User: The target is cuticle protein AM1199 from Cancer pagurus: QFRPSVSRPDYKHIAIVSDNRYDNGDGNFGYDFETEHGINVEATGKPGSKGQSNIGGSYRFILPDGTTAEVRYFADELGYRAESPLIPTPHPLPAHAIEQIRFAESQR

The starting design is a 74-residue minibinder: QSEEMREAHREWTDIQKAMVQLFAENEDGTPTLEDIRAFHAKNKEPAEILGLPGLAAAMAAAAAEMWEEYKKSQ

Predicted complex (target, then binder):
Amino acid sequence: QFRPSVSRPDYKHIAIVSDNRYDNGDGNFGYDFETEHGINVEATGKPGSKGQSNIGGSYRFILPDGTTAEVRYFADELGYRAESPLIPTPHPLPAHAIEQIRFAESQR
Amino acid sequence: QSEEMREAHREWTDIQKAMVQLFAENEDGTPTLEDIRAFHAKNKEPAEILGLPGLAAAMAAAAAEMWEEYKKSQ
């Protein structure tokens, strides 16, 4: 049973305002979660050529100075790659990764 | 695809939602780096089943890099 280890949280009522997910049963799946404060995770998964999942998407969160950070990423048999203004030496994303990420973002 | 893969997809998706909640519940807007590392270490198994060993560790490392870059901008 999964359990996050959060001792004594003073939880605010921060609602999930978007909770979309699908799973086609053939290795294609996706999700999009967003809070009322603009924290967001979105991605799609597709079958990979070596039997793994290829996962591409983005996430956004709020930095302590109130600004929004966004990371775009892709994971496949070659590893994890990410781009963000906060990652000073990003690894380039290949065209198919960009297409998969754009598809996930368009499903909002 | 196998039932194990289908379950791992669901678990990965649930973990992503839990990550959003972790960020949203932090009054500073970002959990501590220790919390982020512990979260990914605790939730590494679904990515391994999906054939992406090391993904959880890579996400934790990326978070550390972003946090260090943010601190430099203060």

Where does it sit?

Model: It lies across target strands rich in aromatic and aliphatic side chains. Binder helix 1 covers target F29, Y31 and F33, beside charged D19 and R21, while helix 3 covers target F61, V71 and Y80. All structures and outcomes here are a structural model's predictions, plausible but untested by experiment. Each step is compared with the parent, the best design so far.

User: What do the swaps M5Q and L50T do?

Model: The variant ranks far lower and is dropped. In the parent, helix 1's M5 grazes target G51 and S53, while helix 2's L50 rests against S53 and shares a backbone hydrogen bond with it. The variant cannot be placed reliably, and neither swap can be blamed alone.

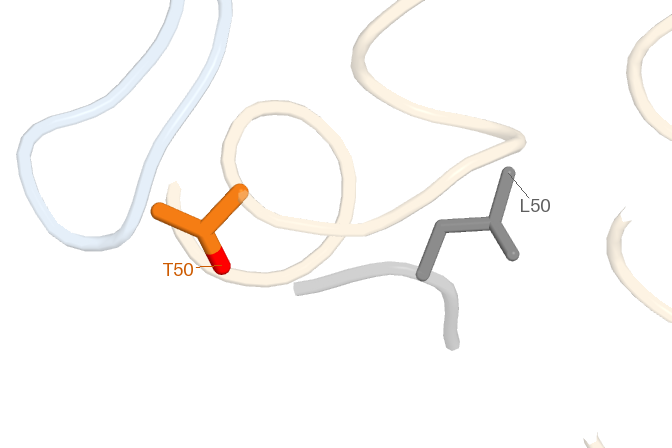
L50T, with the old binder overlaid on the new pose, the old side chain gray and the new orange; target residues, blue in other close-ups, are out of range. The close-ups each come from a single predicted structure, whose polar contacts are dashed; only those that persist from model to model count as bonds in the text.

User: And K17H?

Model: The ranking hardly moves, so K17 stays. On helix 1, histidine keeps lysine's contacts with target I16 and F33 but replaces the D19 salt bridge with a hydrogen bond. Relieving repulsion from target R21 may offset that loss.

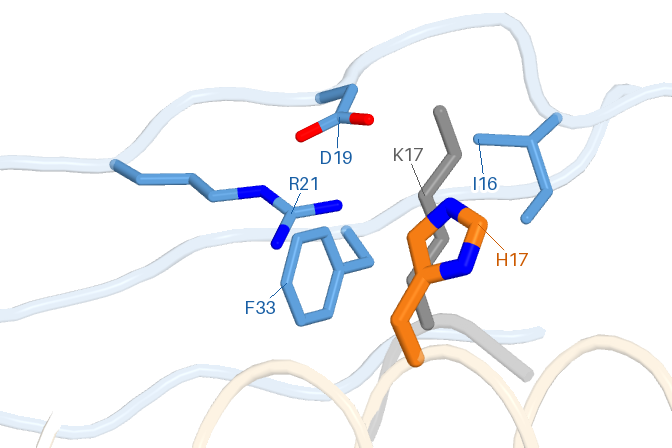
K17H with target I16, D19, R21 and F33.

User: What about M66V?

Model: The predicted effect is neutral, and the parent stands. On helix 3, valine still meets target F61, L86 and I87 but gives up Y59 and V71. A shorter hydrophobic side chain apparently suffices.

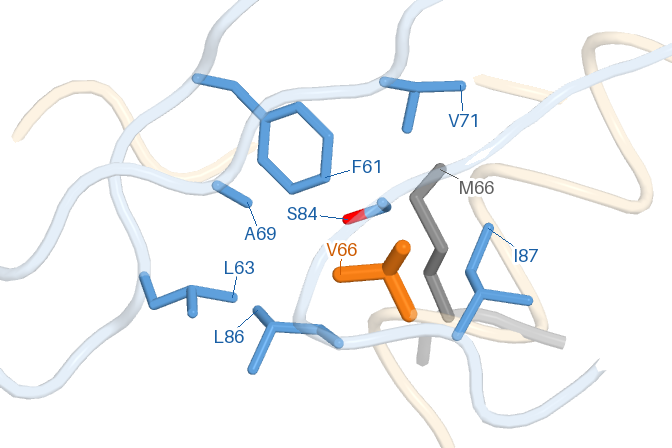
M66V with target F61, V71, L86 and I87.

User: How do W12V, Q16I and Y70L fare together?

Model: They underperform badly in silico, with no dependable pose, and are discarded. In the parent's helix 1, W12 lies against target F29, Y31 and I55 and hydrogen-bonds to Y31, which binder Q16 also touches. Helix 3's Y70 covers target L63 to D65. Losing two large rings plausibly matters, but Q16I could too.

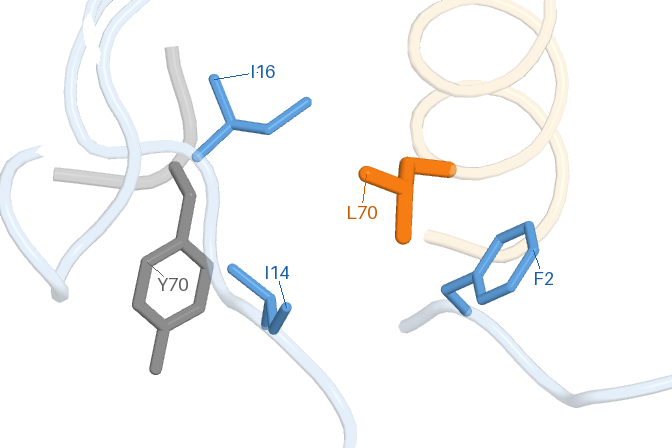
Y70L, with the old binder overlaid on the new pose, and target F2, I14 and I16.

User: What happens with H9R, T13A and E69K?

Model: The modelled interface improves, making this the parent. On helix 1, R9 keeps target F29 and trades histidine's G27 and S53 contacts for a salt bridge with D23. A13 touches target R21, Y31 and F33 as threonine does. On helix 3, K69 keeps target L86, leaves P88 and hydrogen-bonds to the P85 backbone. The new charge pair may help, though no swap is isolated.

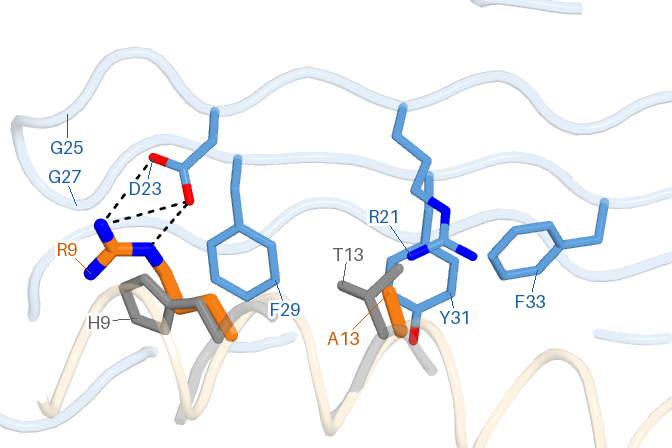
H9R and T13A with target R21, D23, F29, Y31 and F33.

User: And Q21L, M66H and W67H?

Model: This variant ranks lower and is set aside. Helix 1's L21 keeps target I16 but cannot make glutamine's hydrogen bond to the I14 backbone. On helix 3, H66 hydrogen-bonds to target Y59 while losing F61 and I87, and H67 lacks tryptophan's contact with target P64. Polar rings may suit this greasy patch poorly, although Q21L could share the blame.

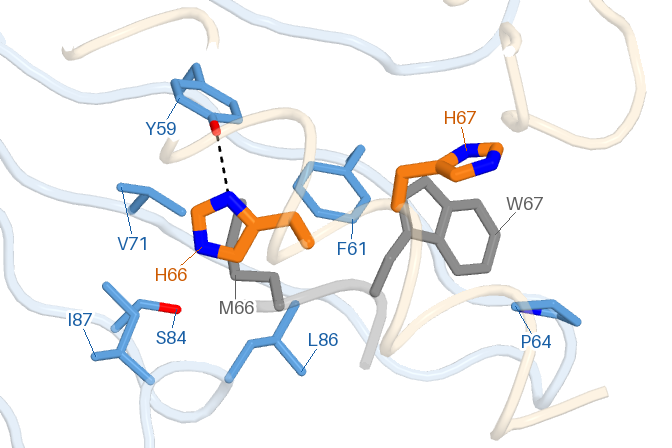
M66H and W67H with target Y59, F61, P64 and I87.

User: What do R9Q and A58G do?

Model: They come out level with the parent, which stays. Q9 keeps target F29 but loses the D23 salt bridge, and helix 3's G58 only skims target Y80 without alanine's methyl. The pose shifts and binder R6 pairs with D23, perhaps compensating.

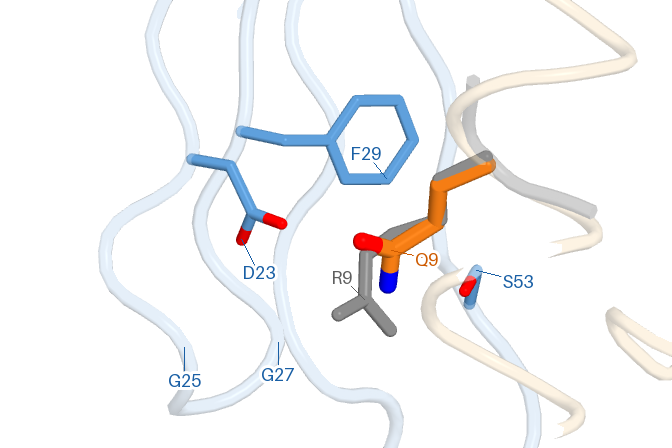
R9Q with target D23, G27, F29 and S53.

User: Suppose R9Q comes with Q1M?

Model: The predicted effect is slightly negative, so neither is kept. At the binder's tip, M1 retains target G27 but loses G25 and D26. Q9 hydrogen-bonds to target D23, and binder R6 again supplies the salt bridge. Binder W12 loses its hydrogen bond to target Y31 and its I55 contact, a possible cost.

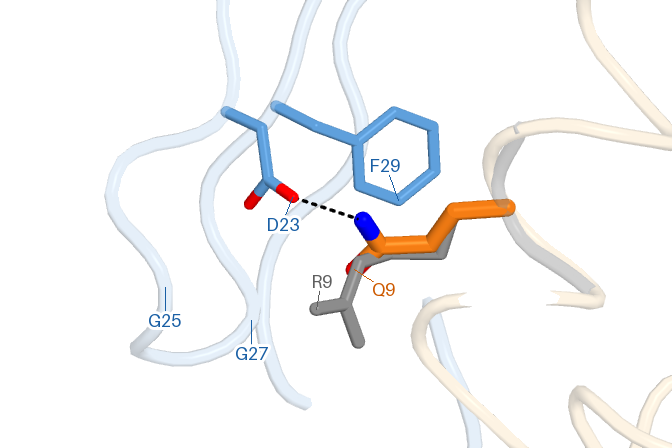
R9Q with target D23, G25, G27 and F29.

User: How about Q1N with Y70W?

Model: The ranking is essentially unchanged, as is the parent. N1 makes no lasting contact. W70 still covers target L63 and P64 but lacks tyrosine's hydrogen bond to the D65 backbone. Another aromatic seems tolerable, though a shifted pose pairing binder R6 with target D23 may mask a cost.

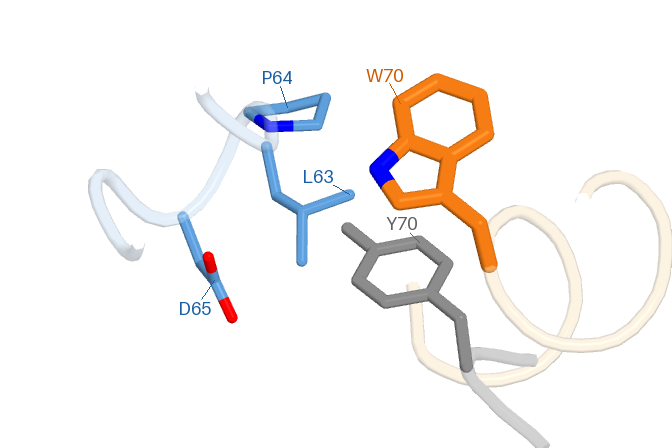
Y70W with target L63, P64 and D65.

User: And Q21E alone?

Model: It roughly ties in silico and is not adopted. Glutamate keeps target I16 but loses the hydrogen bond to the I14 backbone, suggesting that bond is dispensable.

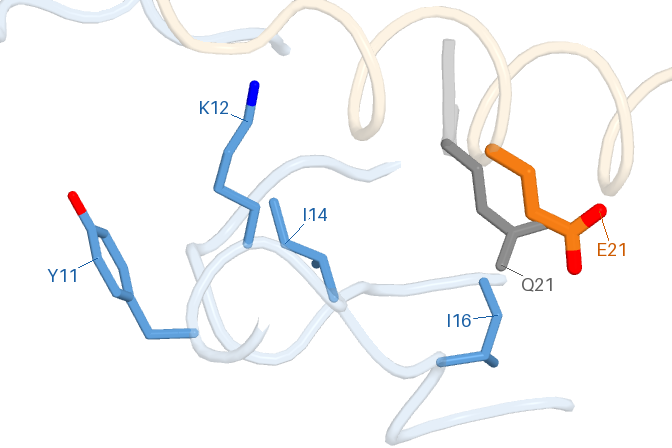
Q21E with target Y11, K12, I14 and I16.

User: What comes of Q16F and E65I?

Model: The modelled interface deteriorates sharply, and the parent remains. There, Q16 sits against target Y31, while helix 3's E65 only brushes target L86 to P88. Phenylalanine might crowd the site, but without a trustworthy pose that is conjecture.

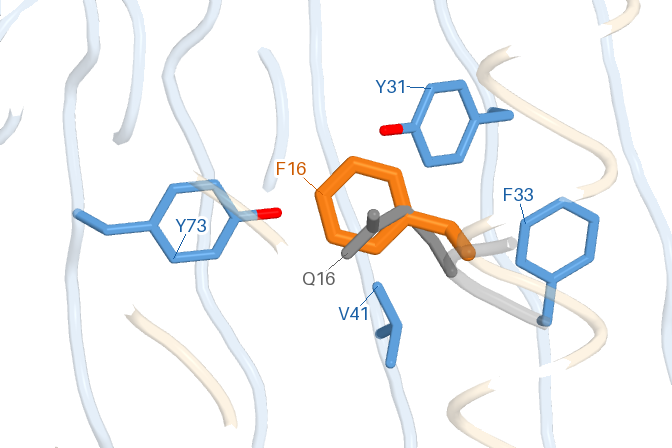
Q16F with target Y31, F33, V41 and Y73.

User: What about R9Q with A62H?

Model: This pair outperforms the parent in silico and replaces it. On helix 3, alanine scarcely reaches target Y80 and I87, whereas H62 nestles against both, plus V71 and A82. Q9 keeps target F29, handing D23 to binder R6. Since R9Q brings no gain in its other pairings, filling this space is the likelier explanation, though A62H is not tested alone.

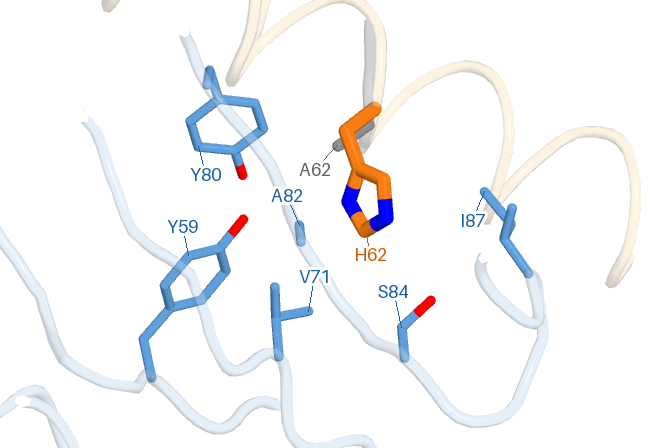
A62H with target V71, Y80, A82 and I87.

User: And Q16H by itself?

Model: It ranks far lower, so Q16 stays. Histidine keeps target Y31, adds a hydrogen bond to it and reaches F33 and V41. Meanwhile, binder K17 loses target I16, and binder Q21 its bond to target I14. These contacts don't explain so large a drop; a rigid ring may fit less well than flexible glutamine.

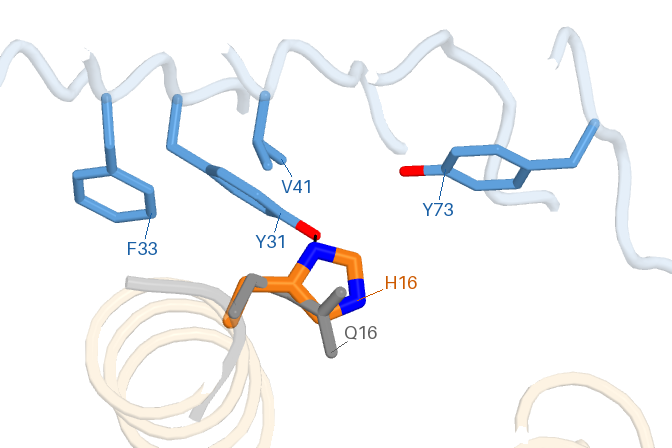
Q16H with target Y31, F33, V41 and Y73.

User: What does A63M do?

Model: The predicted effect is slightly positive, and the swap is carried forward. Alanine here on helix 3 has no consistent partner, while methionine reaches target Y59 and F61. Its long, flexible, nonpolar chain probably suits those rings.

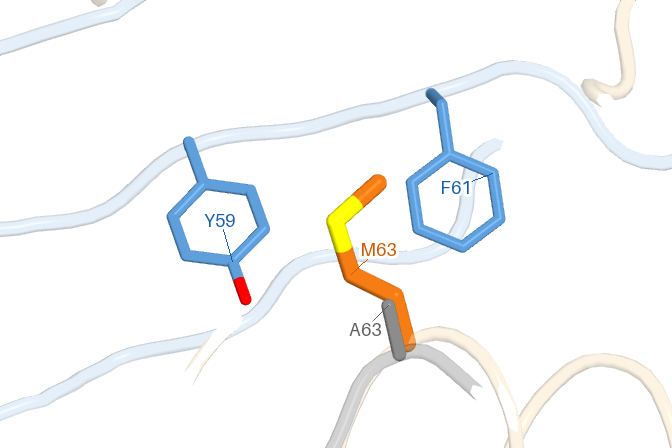
A63M with target Y59 and F61.

User: And H62V?

Model: It underperforms slightly in silico, leaving H62 in place. Valine retains target V71, Y80 and A82 but loses I87 and the hydrogen bond that histidine makes to S84 in this parent. Reach and a polar tip seem to add a little.

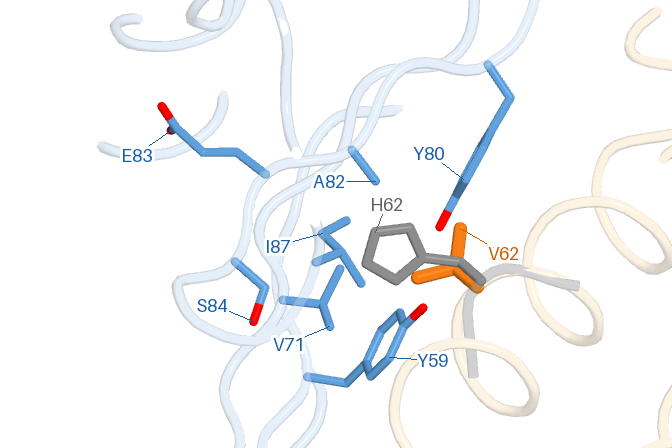
H62V with target V71, Y80, A82, S84 and I87.

User: What about E7N and P31M?

Model: The modelled interface holds steady in this step, and neither is kept. Binder positions 7, on helix 1, and 31, in a loop, lack persistent target contacts before and after, which probably explains it.

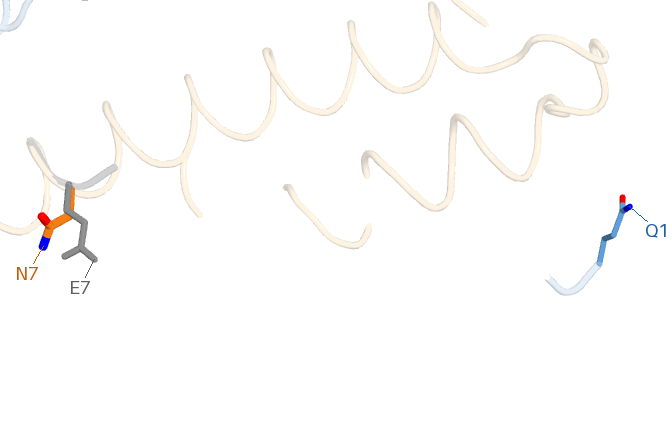
E7N with target Q1.

User: Which design ranks highest overall?

Model: The one from the A63M step, which ranks far higher than the start and carries H9Q, T13A, A62H, A63M and E69K: QSEEMREAQREWADIQKAMVQLFAENEDGTPTLEDIRAFHAKNKEPAEILGLPGLAAAMAAHMAEMWEKYKKSQ

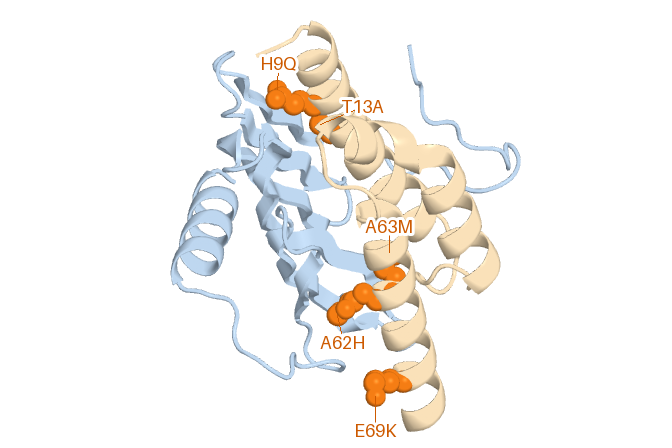
The final complex, with the target pale blue, the binder pale orange and side chains that differ from the start as orange spheres.

User: What does this target want from a binder?

Model: The predictions favor two helices covering its hydrophobic strands, with polar partners for its charged residues. On helix 1, that means glutamine at 16 and aromatic W12 against target Y31, with binder R6, D14 and K17 pairing with target D23, R21 and D19 respectively.

On helix 3, they favor histidine at 62, between target Y80 and S84, and methionine at 63, against target Y59 and F61. Binder position 66 accepts methionine or valine, and 70 appears to accept tyrosine or tryptophan. Binder W12, L50 and W67 look worth keeping, though each changes only alongside other swaps.

The clearest thing to avoid is replacing binder Q16: every variant that does so ranks far lower, even one that adds contacts there. Removing the large aromatics or putting histidine at 66 also looks unfavorable, on less direct evidence.